# Mutating a minibinder against an NFACT RNA-binding domain-containing protein

The target is an NFACT RNA-binding domain-containing protein from a viral metagenome, or possibly one domain of it.

Target sequence: MYTEKFNDKYTILVGRTQEQNQAIVSRTKKMNQNALWFHVGNGFSSPHGILYDNTKHTATKYDKDAIIRAAGLVKQFSKESIKSLHAITVEYIPIKYVETTDVPGLVHLKKTPNKIVI

Starting binder sequence: NEEEDEETRRRRYRRIIRRIRRLMERLRRLRERGEDGTPEAEAVEKEIENVIMRAKNSGFRFTMLDDDADNQ

A model of the two together, with the target as the first chain:
Amino acid sequence: MYTEKFNDKYTILVGRTQEQNQAIVSRTKKMNQNALWFHVGNGFSSPHGILYDNTKHTATKYDKDAIIRAAGLVKQFSKESIKSLHAITVEYIPIKYVETTDVPGLVHLKKTPNKIVI
Amino acid sequence: NEEEDEETRRRRYRRIIRRIRRLMERLRRLRERGEDGTPEAEAVEKEIENVIMRAKNSGFRFTMLDDDADNQ
């Protein structure tokens, strides 16, 4: 599990295994439904990223710098074929809209995610 | 009929999950037999991607986790 504090305000998590990525979703939903969940878009497989406000779990608005950093880390920990691309789309959405399935490593999004190009 | 449409959509959702689960189980068995990286295993992986793509065209947003740490 990769963990980073960004400023004094945010924590970023990136899963490194299928089991970590499954656990991170379920645990984060219980802790903070407003945390942002991150994944590489366009059908590629990638690690899951989490960004949350350490100081206020009810916060729904996030600084753009933190979103950019979290998206960049998800790209950085992706496969070489993705990481080496000039620009990729990373999707992010409040984790309350991310639904785990009984298939390990497979999730469903209940709403259209936000997109950022990294 | 909105209630009937939701039930139909829920049935499609479950069918998609079942299809992906069966494909993942087949891939797991191939890998246990040492057949990872073979044309058969690659064909199963491709079919999973195709199911996810078709589901997206039908309005279901599924995402598969990366199960390997390949970042060195």
């Amino acid at each position: 599990m990769y963990t980073e504090k960004f400023n004094d305000k945010y924590t970023i998590l990136v899963g490194r295994t299928q089991e970590q990525n499954q656990a991170i979703v379920s645990r984060t939903k219980k802790m903070n439904q407003n945390a942002l969940w991150f994944h590489v878009g366009n059908g590629f497989s990638s690690p899951h990223g989490i960004l949350y406000d350490n100081t206020k779990h009810t916060a729904t608005k996030y600084d753009k710098d933190a979103i950019i950093r979290a998206a960049g880390l998800v790209k950085q920990f992706s496969k070489e074929s993705i990481k080496s691309l000039h620009a990729i789309t990373v999707e992010y959405i409040p984790i309350k809209y991310v639904e785990t399935t009984d298939v390990p490593g497979l999730v469903h999004l209940k709403k259209t995610p936000n997109k950022i190009v990294i | 009929n909105e209630e009937e449409d939701e039930e139909t959509r829920r049935r499609r959702y479950r069918r998609i999950i079942r299809r992906i689960r069966r494909l993942m189980e087949r891939l797991r068995r191939l890998r246990e037999r040492g057949e990872d990286g073979t044309p058969e295993a690659e064909a199963v992986e491709k079919e999973i991607e195709n199911v996810i793509m078709r589901a997206k065209n039908s309005g279901f947003r599924f995402t598969m986790l990366d199960d390997d740490a390949d970042n060195q």

All structures and binding effects here are computed rather than measured, and may be mistaken.

## 1. Asn71Glu

What does Asn71Glu do in the tail of the starting binder, the first template?

It is predicted to be harmless. Asn71 only grazes the target's Arg16, Phe77 and Ser78, and glutamate finds no lasting partner, so there is probably little to lose. The template stays.

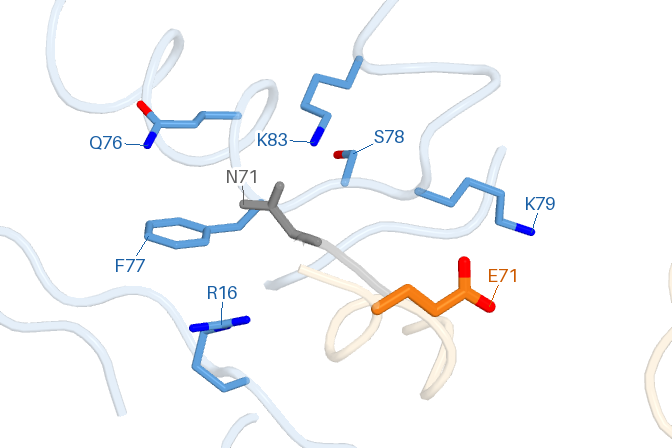
Asn71Glu near target Arg16, Phe77 and Ser78, with the old side chain gray, the new one orange and target residues blue. The close-ups each come from a single predicted structure, whose polar contacts are dashed; only those that persist from model to model count as bonds in the text.

## 2. Phe60Trp + Arg61Glu

How does Phe60Trp + Arg61Glu fare, where the binder's strand begins?

Predicted affinity is lower. Trp60 sits more fully against target His108, and Glu61 keeps the backbone hydrogen bond to target Leu109. However, position 61 loses the target's Lys111 and Thr112 and brings a negative charge near its Glu91, which may repel it. Binder Arg21 also loses its salt bridge to target Asp102.

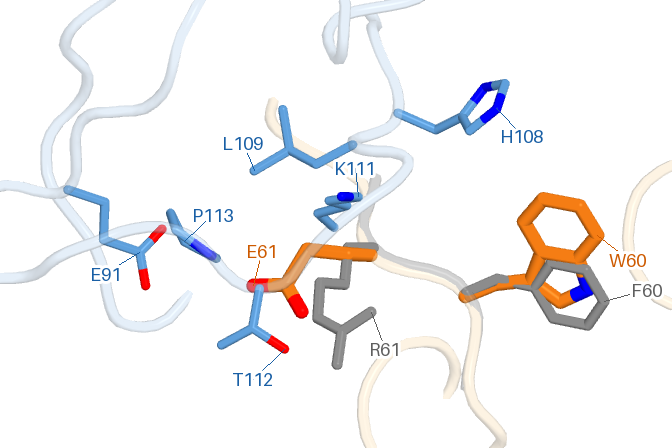
Phe60Trp + Arg61Glu with target Glu91, His108, Leu109 and Thr112.

## 3. Ile20Leu + Arg21Asn

What follows from Ile20Leu + Arg21Asn in the binder's first helix?

The mutant is predicted to bind worse. Leu20 still meets target Leu106 and Asn21 still meets target Val103, but the binder settles differently. A short, neutral asparagine cannot keep the salt bridge to target Asp102, a plausible source of the loss.

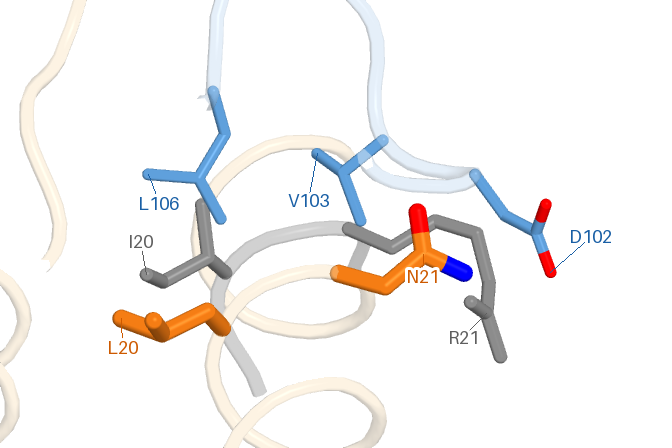
Ile20Leu + Arg21Asn beside target Asp102, Val103 and Leu106.

## 4. Ile17Val + Ile52Asp + Arg61Glu + Gln72Glu

What is the effect of Ile17Val + Ile52Asp + Arg61Glu + Gln72Glu?

The set is expected to reduce affinity greatly. No reliable bound structure emerges, so the new contacts are unknown. In the template, Ile17 rests on target Thr101 and Arg61 hydrogen-bonds to target Thr112. Disturbing both may matter, but no single mutation can be blamed.

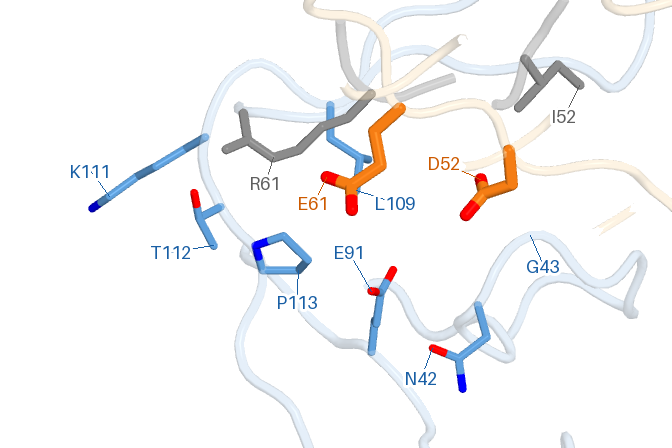
Ile52Asp and Arg61Glu with target Asn42, Gly43, Glu91 and Thr112.

## 5. Tyr13Leu + Met64Arg + Asp66Glu + Asp68Leu

How does Tyr13Leu + Met64Arg + Asp66Glu + Asp68Leu compare with the template?

It is inferior by the score. Glu66 gains contacts with the target's Pro47, Ser78 and Lys79, while Leu68 makes only glancing ones. Leu13 nearly loses target His108, and Arg64 leaves the target's Gly105 and Leu106 for its Ser45 and Ser46. The lost aromatic and hydrophobic packing may outweigh the gains.

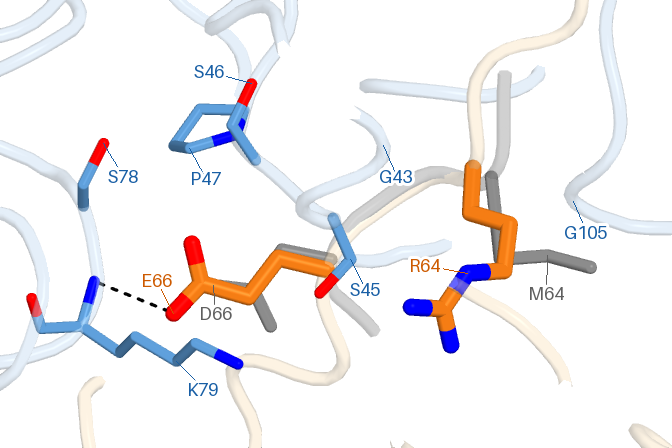
Met64Arg and Asp66Glu with target Ser45, Ser46, Lys79 and Gly105.

## 6. Ile20Leu

What does Ile20Leu do alone?

Predicted affinity is about the same, and the template stays. Either aliphatic side chain covers target Leu106, which gains contact with binder Met24 and loses it with binder Met64. This points to Arg21Asn as the likely cause of the loss in mutant 3.

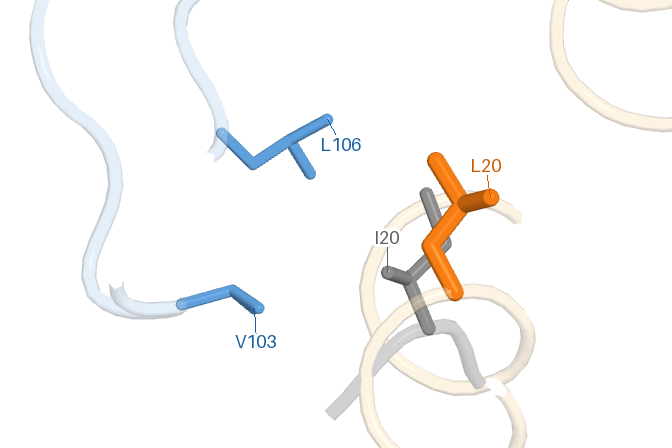
Ile20Leu next to target Val103 and Leu106.

## 7. Ile17Asp + Asp66Ser

How does the binder respond to Ile17Asp + Asp66Ser?

It is predicted to bind far worse and cannot be placed reliably on the target. Aspartate puts a charge where Ile17 offered target Thr101 a nonpolar surface, which could be costly. Position 66, beside the target's Ser45 and Ser46, changes too, so the cause stays uncertain.

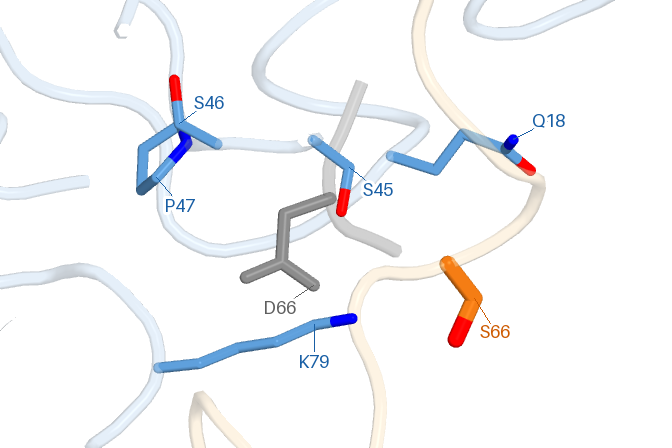
Asp66Ser laid onto the template's pose, near target Ser45, Ser46 and Pro47.

## 8. Asp66Ile

What happens with Asp66Ile, in the loop after the binder's strand?

Predicted affinity is much higher, and this mutant becomes the template. Ile66 still lies against target Ser45, but trades a backbone bond with the target's Ser46 for bonds with its Gln18 and Ser45. Binder Leu65 moves from the target's Asn21 and Gly105 to its Thr17 and Gln18, and binder Thr63 gains a hydrogen bond to target His39. An uncharged, branched residue may help the loop settle while avoiding the cost of stripping water from a carboxylate.

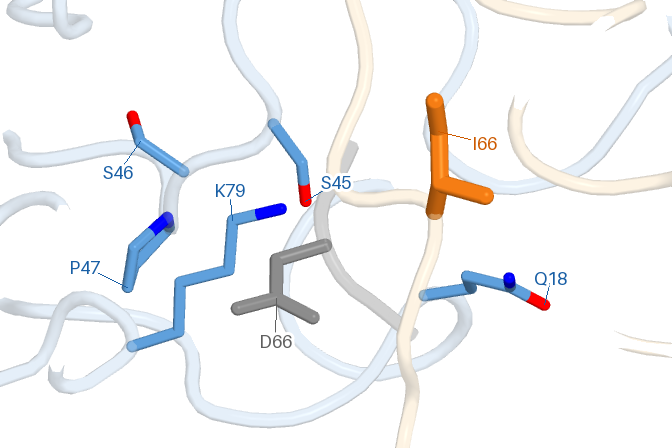
Asp66Ile with target Gln18, Ser45 and Ser46.

## 9. Glu49Asp + Ile52Arg

What does Glu49Asp + Ile52Arg do in the binder's second helix?

The pair is predicted to be very harmful. Arg52 gains a hydrogen bond to the backbone of target Gly43, but Asp49 lacks glutamate's salt bridge to target Lys79, perhaps because it is one carbon shorter. The hydrogen bond from binder Thr63 to target His39 also goes. Either mutation could be responsible.

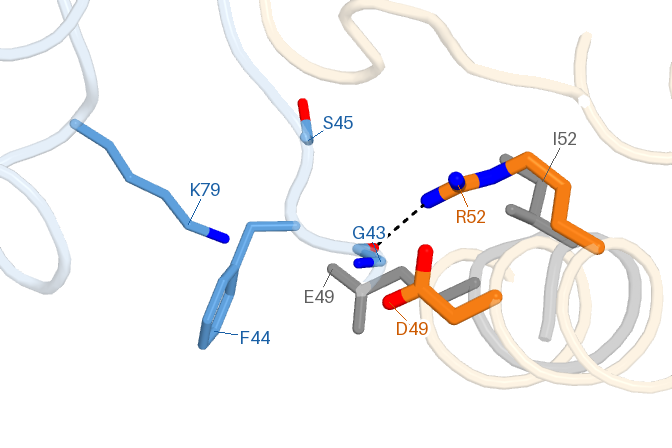
Glu49Asp + Ile52Arg near target Gly43, Phe44 and Lys79.

## 10. Ile17Leu + Gln72Asp

Does Ile17Leu + Gln72Asp change predicted binding?

The mutant is about equal by the score and is not carried forward. Leu17 keeps target Thr101 but loses target Leu106, while Asp72 forms a salt bridge with target Arg16. Binder Tyr13 loses a hydrogen bond to target Glu99. These changes may offset one another, or each may matter little.

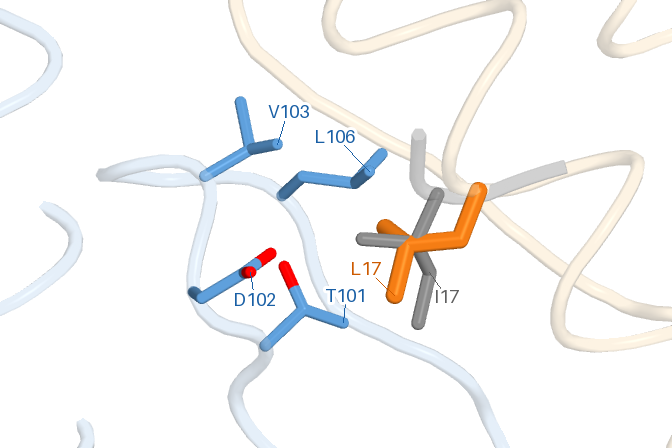
Ile17Leu with target Thr101, Val103 and Leu106.

## 11. Glu45Val + Met53Arg

What does Glu45Val + Met53Arg do in the second helix?

It is expected to enhance affinity, and both mutations enter the template. Met53 only brushes the target's Asn42 and Gly43, whereas arginine, long and rich in hydrogen-bond donors, bonds to the backbone of that Asn42. Val45 lightly touches target Lys79, and binder Asp67 gains a backbone hydrogen bond to target Ser45. The new bonds plausibly help, though neither mutation is tested alone.

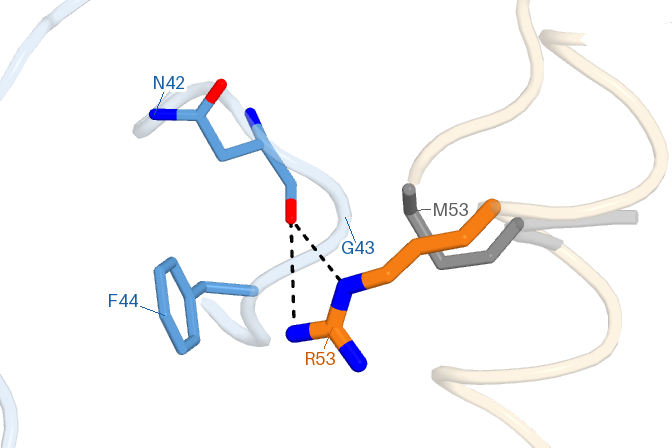
Met53Arg beside target Asn42, Gly43 and Phe44.

## 12. Met24Ser + Phe62Leu + Met64His + Gln72Asn

Where does Met24Ser + Phe62Leu + Met64His + Gln72Asn leave predicted affinity?

It is far lower. The strand appears to slide: Leu62 leaves target His108 and takes over the bond to target His39 from position 64, while His64 leaves target Leu106. Binder Arg61 loses its backbone pairing with target Leu109, and Asn72 lacks glutamine's contact with target Phe77. Phe62 and Met64 may help hold the strand in register.

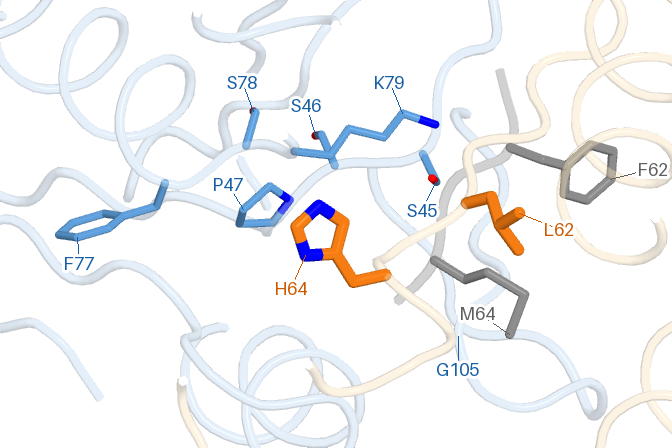
Phe62Leu and Met64His, with the old binder laid onto the new pose, near target Ser45, Ser46 and Pro47.

## 13. Arg53Glu + Leu65Gln

How does Arg53Glu + Leu65Gln perform?

The mutant is predicted to bind worse. Glutamate cannot donate a hydrogen bond as arginine does, and the link to target Asn42 disappears. Gln65 bonds to target Asn21 but gives up leucine's backbone bonds to the target's Gln18 and Ser46. Binder Asp67 also loses a salt bridge to target Lys79, so several losses may add up.

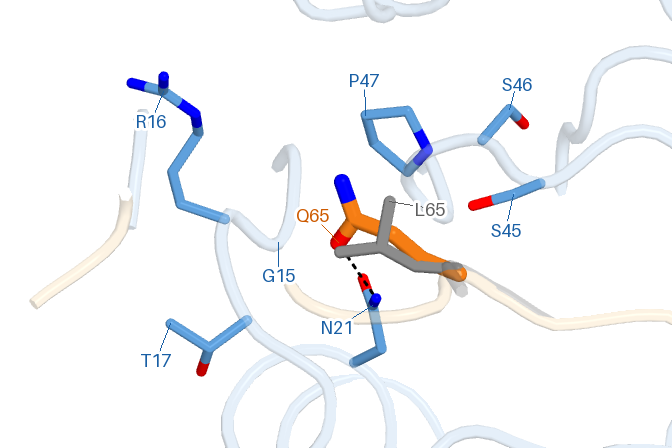
Leu65Gln with target Thr17, Asn21, Ser46 and Pro47.

## 14. Arg21Tyr + Phe62Asn

What is expected from Arg21Tyr + Phe62Asn?

It is far inferior by the score. Tyr21 keeps target Val103 but cannot form the salt bridge to target Asp102. Asn62 leaves the target's His108 for its His39 and Ser46, the binder moves, and its Arg61 unpairs from target Leu109. The resemblance to mutant 12 suggests that the Phe62 ring helps position the strand.

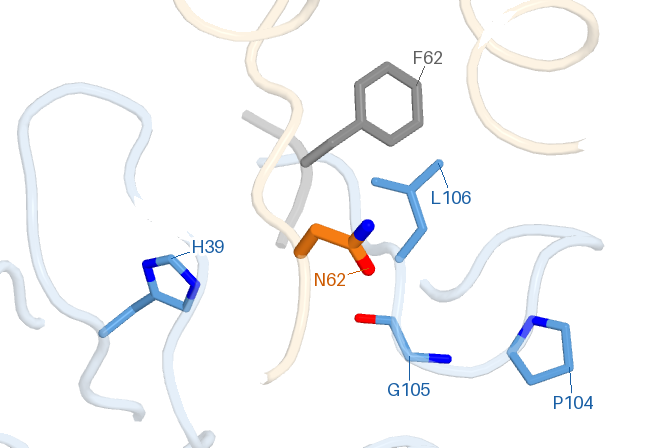
Phe62Asn, with the old binder laid onto the new pose, near target His39, Gly105 and Leu106.

## 15. Ile52Val

What comes of removing one carbon with Ile52Val?

The mutation is predicted to be harmful. Both side chains merely skim target Gly43. Farther away, binder Asp67 loses packing against target Lys79, while binder Ala69 gains a backbone bond to target Arg16. These contacts do not clearly explain the result.

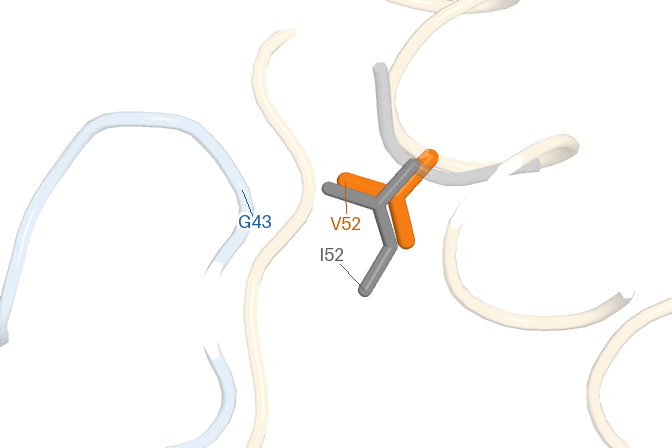
Ile52Val beside target Gly43.

## 16. Asn1Ser + Thr63Ala + Met64Ile + Leu65Tyr

How does Asn1Ser + Thr63Ala + Met64Ile + Leu65Tyr fare?

This mutant is predicted to bind better and becomes the template. Ala63 loses threonine's hydrogen bond to target His39 but still lies against the target's Trp37 and His39 and pairs with its Val107. Ile64 keeps target Leu106 and takes over the backbone bond to target Ser46 from position 65.

The broad Tyr65 ring adds packing against the target's Gln18 and Asn21, and its backbone bonds to target Gly105. Binder Glu49 also engages the target's Gly43, Phe44 and Ser45. Ser1 has no lasting contact, so the gain probably comes from positions 63 to 65, in unknown shares.

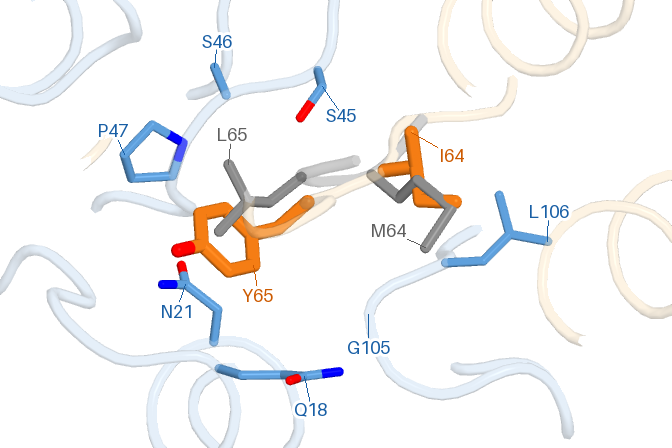
Met64Ile and Leu65Tyr with target Gln18, Asn21, Ser46 and Leu106.

## 17. Tyr13Leu + Ile17Arg + Phe62Glu + Asp70Asn

What is the effect of Tyr13Leu + Ile17Arg + Phe62Glu + Asp70Asn?

The set is expected to reduce affinity. Leu13 loses target His108, and position 70 stays unengaged. Arg17 still meets target Thr101, and Glu62 the target's Leu106 and His108, but both put charges where nonpolar side chains sat. The same neighbors probably give less benefit when the chemistry suits them poorly.

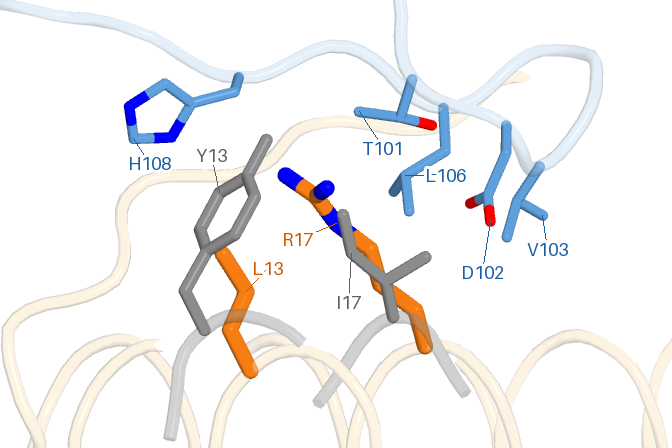
Tyr13Leu and Ile17Arg near target Thr101, Leu106 and His108.

## 18. Lys56Asp + Ile64Gln + Asp67Lys + Asp70Trp

How does Lys56Asp + Ile64Gln + Asp67Lys + Asp70Trp compare with the template?

Predicted affinity is much lower. The binder is displaced, and Gln64 loses the target's Leu106 and the backbone bonds to its His39 and Ser46. Position 56 swaps one similarly charged neighbor, target Lys115, for another, target Glu91. Lys67 leaves target Gln18, and Trp70 finds no partner. Losing the hydrophobic anchor at 64 is a plausible contributor.

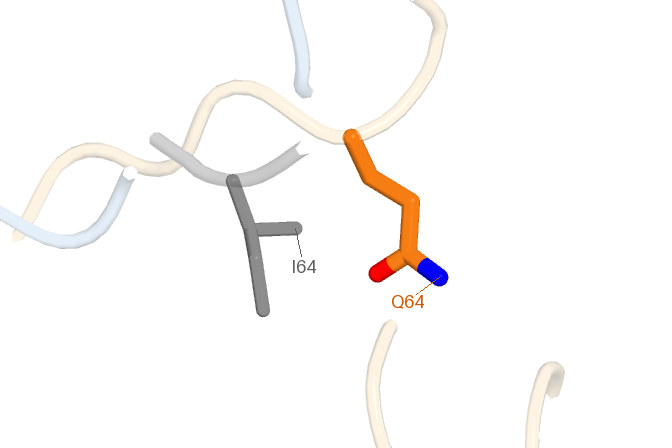
Ile64Gln, with the old binder laid onto the new pose and no target residue near enough to draw.

## 19. Asp67Pro + Asn71Glu

What does Asp67Pro + Asn71Glu do in the binder's tail?

The pair is predicted to be harmless, and the template stays. Proline rests against target Gln18 as aspartate does, suggesting that this contact needs no charge. Glu71 only grazes the target's Arg16, Thr17 and Gln18.

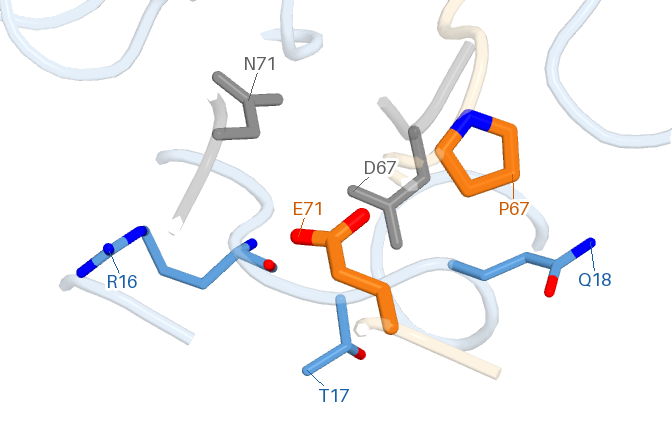
Asp67Pro + Asn71Glu, with the old binder laid onto the new pose, near target Arg16, Thr17 and Gln18.

## The final design and what the predictions favor

Mutant 16 is the best overall and is predicted to bind far better than the start, with a confidently modelled interface. It carries Asn1Ser + Glu45Val + Met53Arg + Thr63Ala + Met64Ile + Leu65Tyr + Asp66Ile.

Final binder sequence: SEEEDEETRRRRYRRIIRRIRRLMERLRRLRERGEDGTPEAEAVVKEIENVIRRAKNSGFRFAIYIDDADNQ

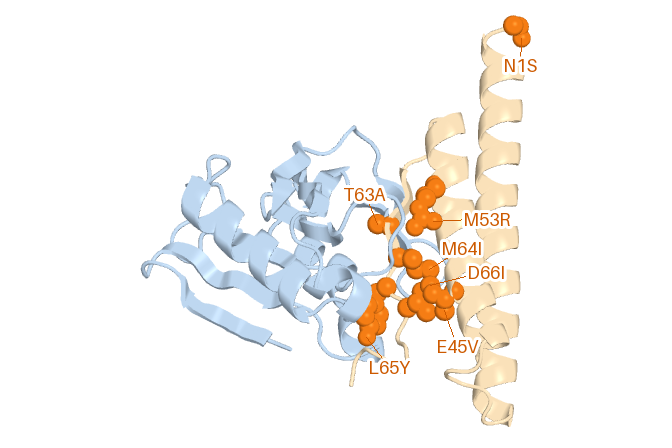
The final complex, with the target pale blue, the binder pale orange and side chains that differ from the start as orange spheres.

The predictions favor a binder whose backbone at positions 61 to 65 pairs with the target's Leu109, Val107, Ser46 and Gly105. Preferred side chains are arginine at 61, phenylalanine at 62, a small residue at 63, a hydrophobic one at 64 and tyrosine at 65, though these preferences come from combined mutations. Isoleucine at 66 is the one gain shown in isolation.

In the first helix, they favor tyrosine at 13 against target His108, isoleucine or leucine at 17 and 20 against the target's Thr101 and Leu106, and arginine at 21 opposite target Asp102. In the second, they favor glutamate at 49 for target Lys79, isoleucine at 52, and arginine at 53 for the backbone of target Asn42.

The end of the tail appears tolerant. The predictions argue against a charge at 17, an acid at 61, a polar side chain at 64, shortening the residues at 49 or 52, and giving up the salt bridge at 21 or the rings at 13 and 62.